User: My target is a winged helix-turn-helix transcriptional regulator from the DPANN group: MIPKESAIENQALFERIRLISNPKRFKIIELTQENQLSITELSSKLKLAYNKCADYVKMLEQLRLIQKNKMGKEVRIRSKVKLSKNKIELG

The starting nanobody is: QVQLVESGGGLVQAGGSLRLSCAASGSDTGPFLMGWYRQAPGKQREVVATSDVMRTTNYADSVKGRFTISRDNDKNTVDLQMNNLKPEDTADYYCRASYITRSGGVISYWGQGTQVTVSS

The predicted pose of the binder on its target:
């Protein structure tokens, strides 16, 4: 049986929630609400190895929780979702 | 344009093994979900196995313990290792990749299919 589109949409929502439930992945969202940061800057702030941070950014991008913006020779990360006091707006 | 390229099908004796591979390309982001589906003659297409970006997997009950799905998020590939194949596994096997669009919706793409035939 092929899953209906609504089931795949629900799976996408579930995966977004699951992905951001990790504290460091959630911190990437927080840190990039107001500022665009590089992976180098994020890895430093999170105390992660560069490749681990790059993996987290890749996962977040695949679920469209962040976007990559090319700025000259550098790629910077910006959140695509809004955080407020007791909620996250997933777009 | 998103393209899915499948490989690895063929004819195999019961009890044998095959490995299917699928690579997705052509989008600004990678897929959030990849999986394998199959369709036997006269039957509806069914899910075989799926893998998400964190590599959490789901399997049809009929293949658990015999099939293993694996995913490479850097290459946007998904492989299906099929062991202890049975005649009942004979089908066209299709790769599927699902993406979140820029507007927040979901769109899925299918591969062209690869035939697996298991002889008794």
């Amino acid at each position: 049986m092929i899953p209906k589109e609504s089931a795949i949409e629900n799976q996408a929502l579930f995966e977004r929630i699951r992905l951001i439930s990790n504290p460091k992945r959630f911190k990437i969202i927080e840190l990039t609400q107001e500022n665009q940061l590089s992976i180098t800057e994020l890895s430093s702030k999170l105390k992660l190895a560069y490749n681990k941070c790059a993996d987290y950014v890749k996962m977040l991008e695949q679920l469209r929780l962040i976007q990559k913006n090319k700025m000259g020779k550098e790629v910077r990360i910006r959140s695509k979702v809004k955080l407020s006091k007791n909620k996250i707006e997933l777009g | 344009q998103v393209q899915l390229v499948e490989s690895g099908g063929g004819l195999v004796q019961a009890g044998g093994s095959l490995r299917l591979s699928c690579a997705a390309s052509g989008s600004d982001t990678g897929p959030f979900l990849m999986g394998w589906y199959r369709q036997a003659p006269g039957k509806q297409r069914e899910v075989v196995a799926t893998s998400d970006v964190m590599r959490t997997t789901n399997y049809a009950d009929s293949v658990k313990g015999r099939f293993t799905i694996s995913r490479d998020n850097d290459k946007n590939t998904v492989d299906l290792q099929m062991n202890n194949l049975k005649p009942e596994d004979t089908a066209d096997y299709y790769c599927r990749a699902s993406y979140i669009t820029r507007s927040g919706g979901v769109i899925s793409y299918w591969g062209q299919g690869t035939q697996v035939t298991v002889s008794s």

How does it sit on the target?

Advisor: All structures and binding effects described here are computed, not measured. Numbering runs sequentially along each chain.

The binder's F32 and I100 lie against the target's A12 and L63. In CDR2, V53 meets the target's M59 and Q62, while D52, M54 and T56 gather around its R18. Framework residues cover the target's I2 and P3.

User: What does D28L do in CDR1?

Advisor: D28 forms a salt bridge with the target's R64. The mutation is predicted to be severely damaging. No reliable binding pose emerges, so the cause is uncertain, but leucine may be too greasy for this polar spot.

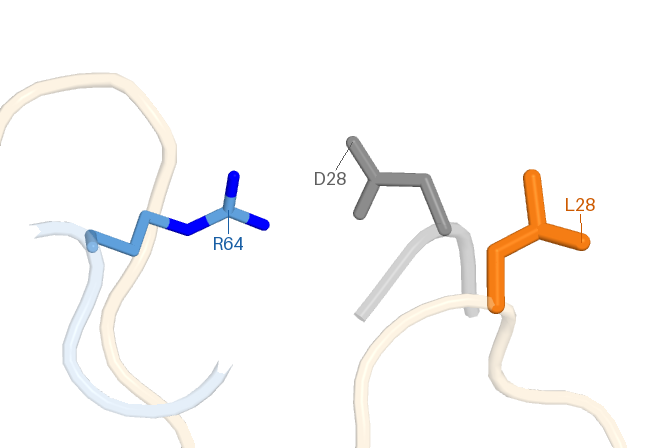
D28L beside the target's R64, with the old side chain gray, the new one orange and target residues blue. Here and below, any dashes link polar atoms that lie close in one sampled model; only those that persist from model to model count as bonds in the text.

User: What about G30I, L33I and I100N together?

Advisor: In CDR1, G30 grazes the target's Q62 and L33 rests on its Q11. In CDR3, I100 touches the target's A12, L63 and R64. Predicted binding is reduced. I30 gains a backbone hydrogen bond to Q62 and I33 keeps Q11, but N100 holds only R64. Lost nonpolar packing may be responsible, though no mutation is isolated.

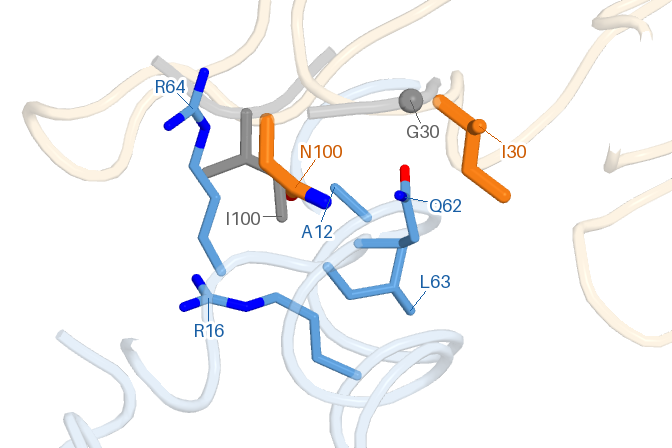
I100N and G30I with the target's A12, Q62, L63 and R64.

User: And S98D in CDR3?

Advisor: S98 only brushes the target's I8. The predicted effect is positive, so this mutant becomes the template, the design that further mutations build on. D98 packs against I8, and the binder's R96 gains contact with the target's P3. A closer fit may help, but the contacts show no role for the new charge.

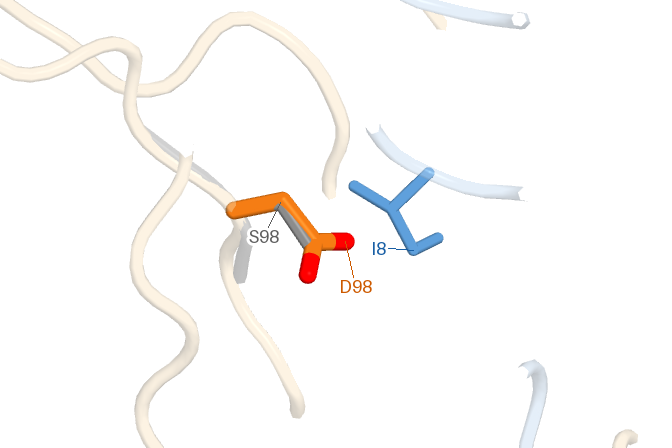
S98D next to the target's I8.

User: How does I100L fare?

Advisor: I100 lies against the target's A12, L63 and R64, with a backbone hydrogen bond to R64. Predicted binding is essentially unchanged, and the template stays. Leucine keeps all these contacts, probably because it is similarly sized and nonpolar.

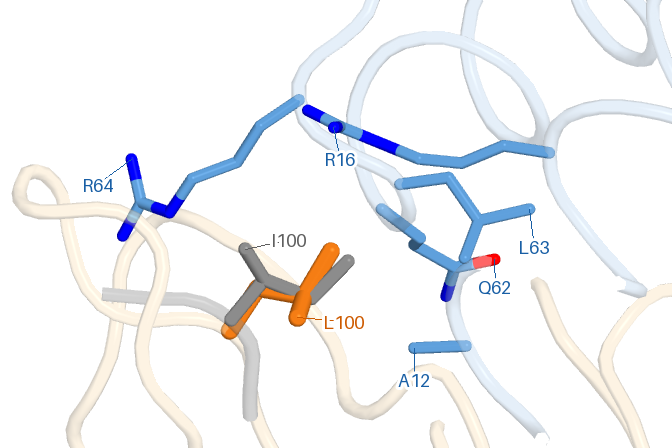
I100L among the target's A12, L63 and R64.

User: What if P31H, M54E and D98W are combined?

Advisor: P31 skims the target's Q62, M54 lies on its R18 and L19, and D98 meets its I8. This mutant is expected to be a much weaker binder. It cannot be placed with confidence. Added bulk or a charge beside L19 could interfere, but their effects cannot be separated.

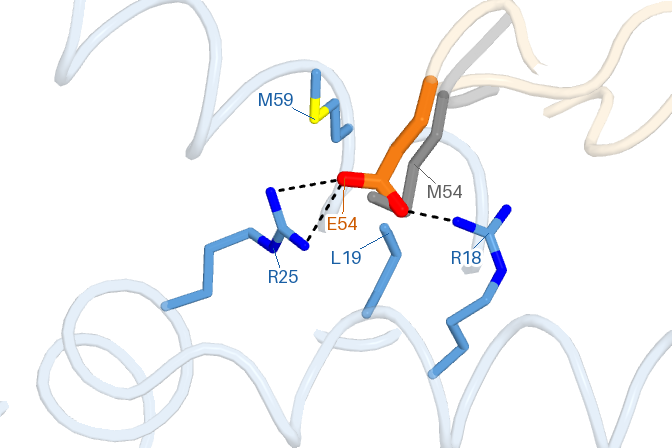
M54E with the target's R18, L19, R25 and M59.

User: How about L33Y with I100V?

Advisor: L33 lightly touches the target's Q11 and E15, while I100 spans its A12, L63 and R64. The pair is inferior to the template by the score. Y33 finds no lasting partner, and V100 no longer reaches A12. Valine may be too short, or tyrosine may fit poorly.

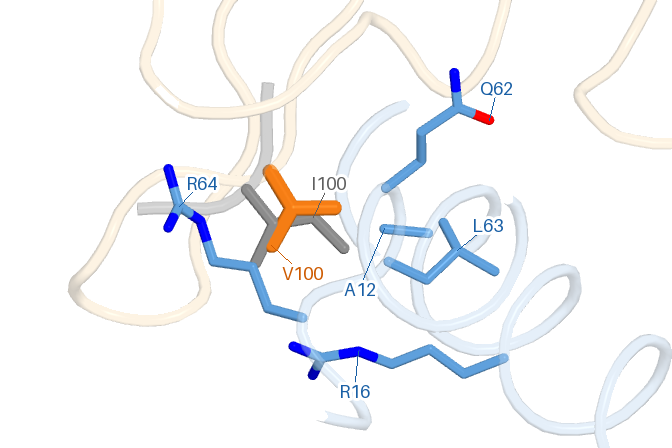
I100V near the target's A12, L63 and R64.

User: What happens with G30R and L33G?

Advisor: G30 has marginal contact with the target's Q62, as L33 does with its Q11 and E15. The predicted effect is strongly negative. R30 hydrogen-bonds to Q62, but the binder's N76 loses its own bond there, G33 has no stable contact, and M54 leaves the target's L19. Removing one glycine and adding another may reshape CDR1.

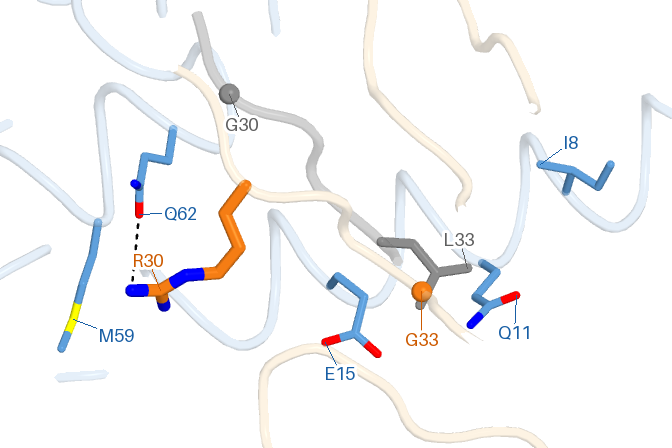
G30R and L33G with the target's Q11, E15 and Q62.

User: And D28N with T29V?

Advisor: D28 pairs with the target's R64, and T29 just reaches its E61 and R64. The combination is predicted to be advantageous and joins S98D in the template. N28 gives up the salt bridge, while V29 packs against E61 and R64. The binder's N73 and P31 backbone gain hydrogen bonds to the target's Q62. Valine may suit the carbon stretches of those charged side chains, although neither mutation is tested alone. The salt bridge appears dispensable.

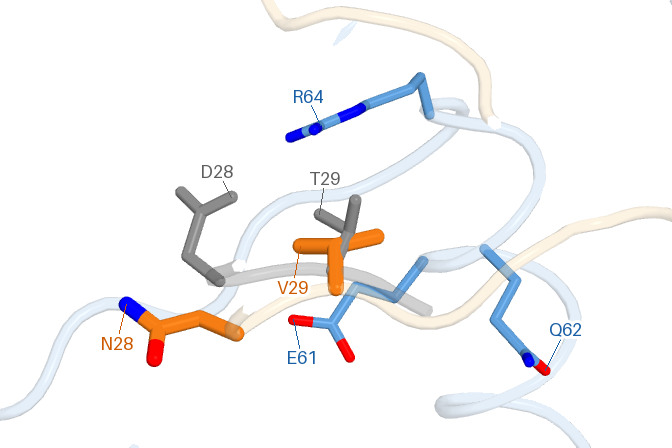
T29V and D28N beside the target's E61, Q62 and R64.

User: What do F32L, M54F and I100T do?

Advisor: F32 contacts the target's I8, A12, E15 and L63, M54 its R18 and L19, and I100 its A12, L63 and R64. Predicted binding is greatly reduced. There is no dependable pose to inspect, but altering these nonpolar side chains together plausibly spoils the central fit.

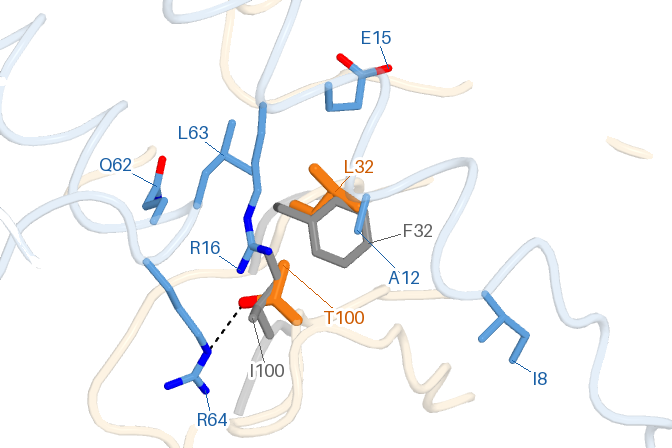
I100T and F32L with the target's I8, A12, E15, L63 and R64.

User: What does I100L do on the current template?

Advisor: I100 still sits against the target's A12, L63 and R64. The swap is predicted to be tolerated, with no clear gain, and is not kept. Leucine reproduces the packing and the backbone hydrogen bond, suggesting that either branching pattern fits.

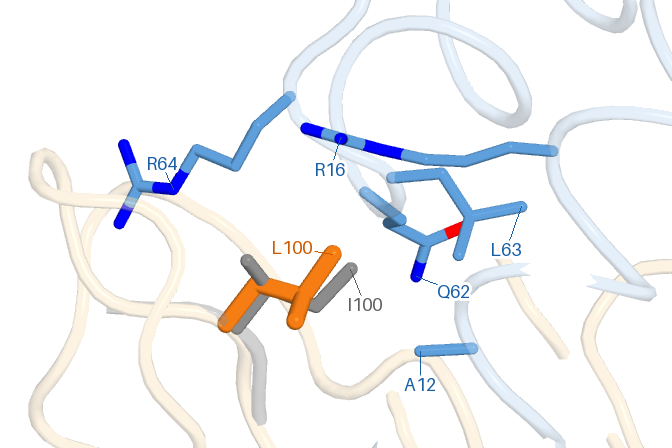
I100L beside the target's A12, L63 and R64.

User: And Y99F, I100L and G105R together?

Advisor: Of these CDR3 residues, only I100 steadily touches the target, at A12, L63 and R64. Predicted binding is about the same, so the template stands. L100 preserves those contacts, while F99 and R105 form no lasting ones, which may explain the neutral result.

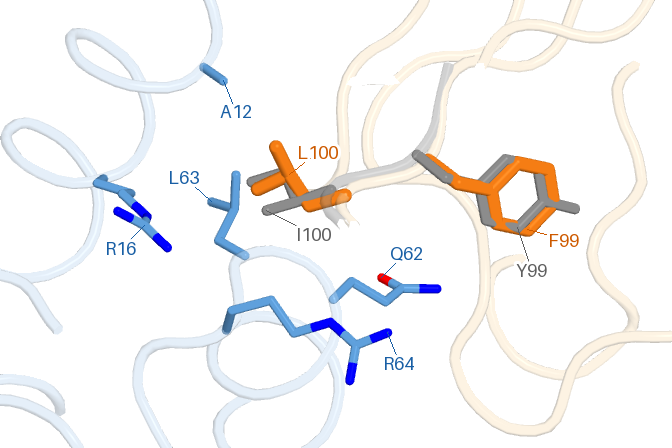
I100L and Y99F with the target's A12, L63 and R64.

User: What about R96T?

Advisor: R96, at the base of CDR3, leans on the target's P3. This single mutation is predicted to be highly damaging, and it leaves no trustworthy pose. Threonine may be too short to reach P3, or arginine's charge may matter, since it pairs with the target's E5 in the starting design.

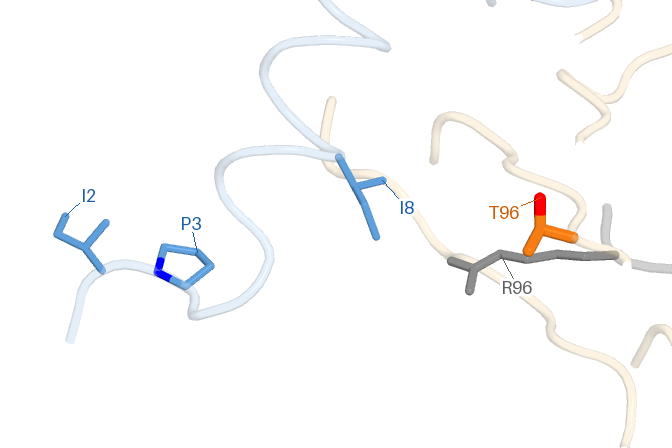
R96T near the target's I2, P3 and I8.

User: How do R102E and V106N fare in CDR3?

Advisor: R102 sits near the like-charged R64 of the target, and V106 covers its I8 and E9. The mutant is far inferior by the score. E102 makes salt bridges with the target's R64 and K80, but N106 only grazes its Q11 and A12, and the binder's F32 also loses I8. Uncovering that nonpolar surface may cost more than the charge pairs return.

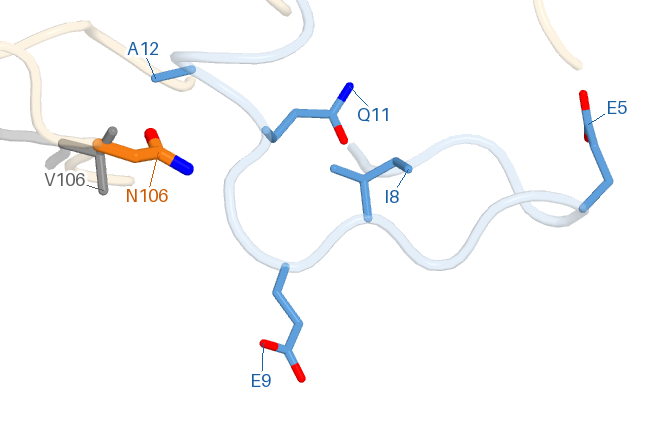
V106N with the target's I8, E9, Q11 and A12.

User: What comes of V29H with M54I?

Advisor: V29 rests on the target's E61 and R64, and M54 on its R18 and L19. A weaker binder is expected. H29 hydrogen-bonds to the target's backbone at E61 and Q62, but the binder's N73 loses its bond to Q62. I54 keeps R18 and trades L19 for the target's M59. Either rearrangement could be responsible.

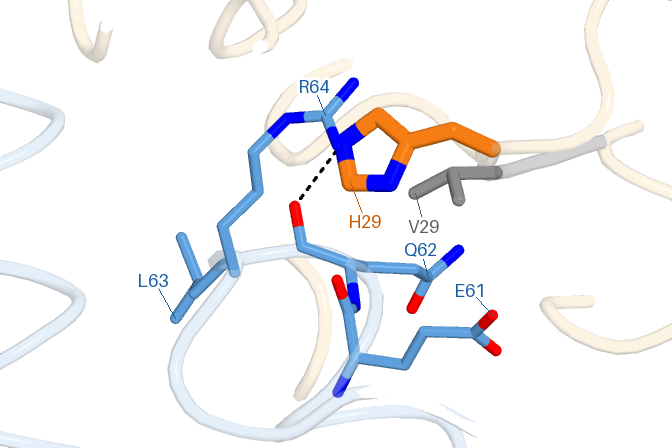
V29H beside the target's E61, Q62 and R64.

User: And R55G, I100L and G105R?

Advisor: The binder's R55, in CDR2, and G105 lack steady target contacts, while I100 meets the target's A12, L63 and R64. Predicted binding is improved, and all three mutations enter the template. L100 retains the contacts, and G55 and R105 make no stable ones. Elsewhere, V53 gains the target's L19, and T101 and R102 gain backbone hydrogen bonds to its R64 and K80, respectively. Since I100L and G105R are neutral alongside Y99F, R55G is a plausible contributor, perhaps by letting CDR2 settle, but it is not isolated.

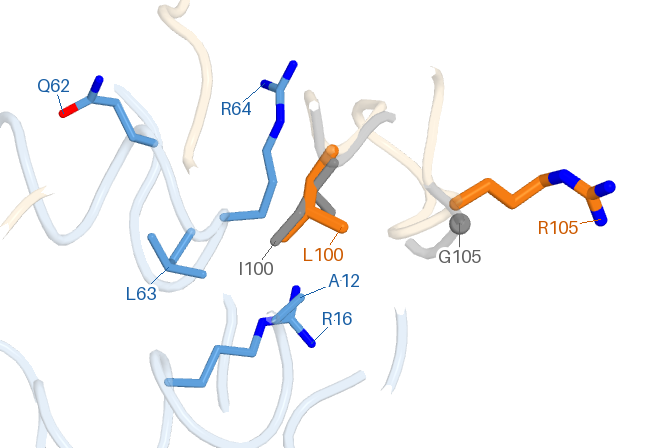
I100L and G105R with the target's A12, L63 and R64.

User: What about L33K with M54E?

Advisor: L33 brushes the target's I8, Q11 and E15, and M54 lies along its R18 and L19. The predicted effect is negative. K33 hydrogen-bonds to Q11. E54 keeps L19 and forms salt bridges with the target's R18 and R25, but it also approaches the like-charged E15. Meanwhile, the binder's F32 and D98 both lose I8. Repulsion and lost packing may outweigh the new polar bonds.

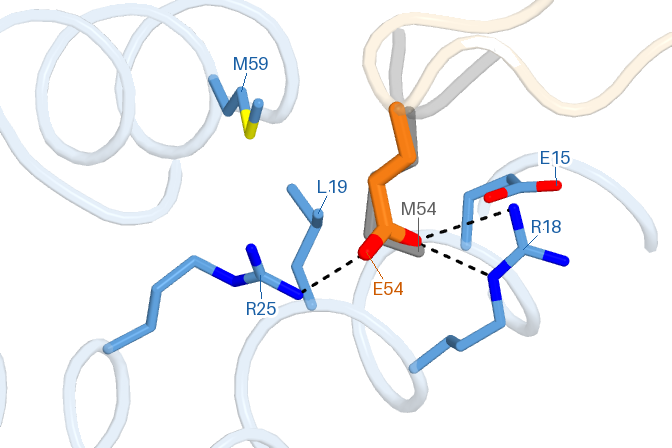
M54E among the target's E15, R18, L19 and R25.

User: Which design is best overall?

Advisor: The template carrying D28N, T29V, R55G, S98D, I100L and G105R is expected to be a much stronger binder than the starting design, and its interface is confidently predicted. Its sequence is: QVQLVESGGGLVQAGGSLRLSCAASGSNVGPFLMGWYRQAPGKQREVVATSDVMGTTNYADSVKGRFTISRDNDKNTVDLQMNNLKPEDTADYYCRADYLTRSGRVISYWGQGTQVTVSS

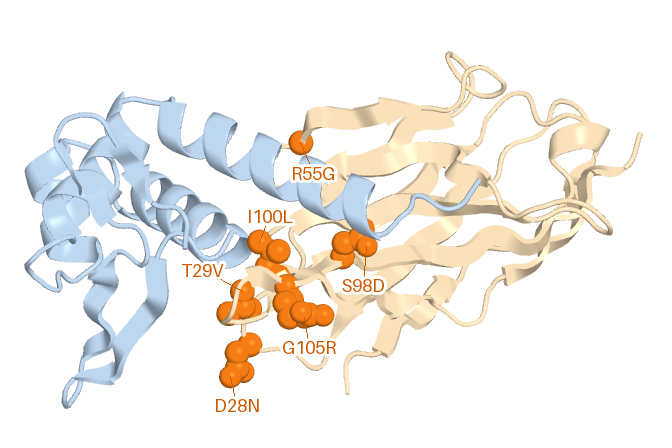
The whole final complex, with the target pale blue, the binder pale orange and side chains that differ from the start as orange spheres.

User: What does this target want from a binder?

Advisor: The predictions favor nonpolar cover over the target's I8, A12, L19 and L63, supplied by the binder's F32, V53, M54, V106 and either isoleucine or leucine at 100. They also favor keeping R96 and having aspartate at 98, with the framework's Y37, R45 and W110 against the target's N-terminus.

Around that core, the preferred design pairs N28 with V29, which lies on the target's E61, Q62 and R64, and it has glycine at binder position 55. D52 and T56 make polar bonds to the target's R18, N73 and the P31 backbone to its Q62, and the CDR3 backbone to its R64 and K80.

The predictions disfavor D28L and R96T individually. Mutants that replace L33 or M54, or put a smaller or polar residue at 100, also fare worse, though always alongside other mutations. New salt bridges and hydrogen bonds are not predicted to pay off when nonpolar packing is lost with them.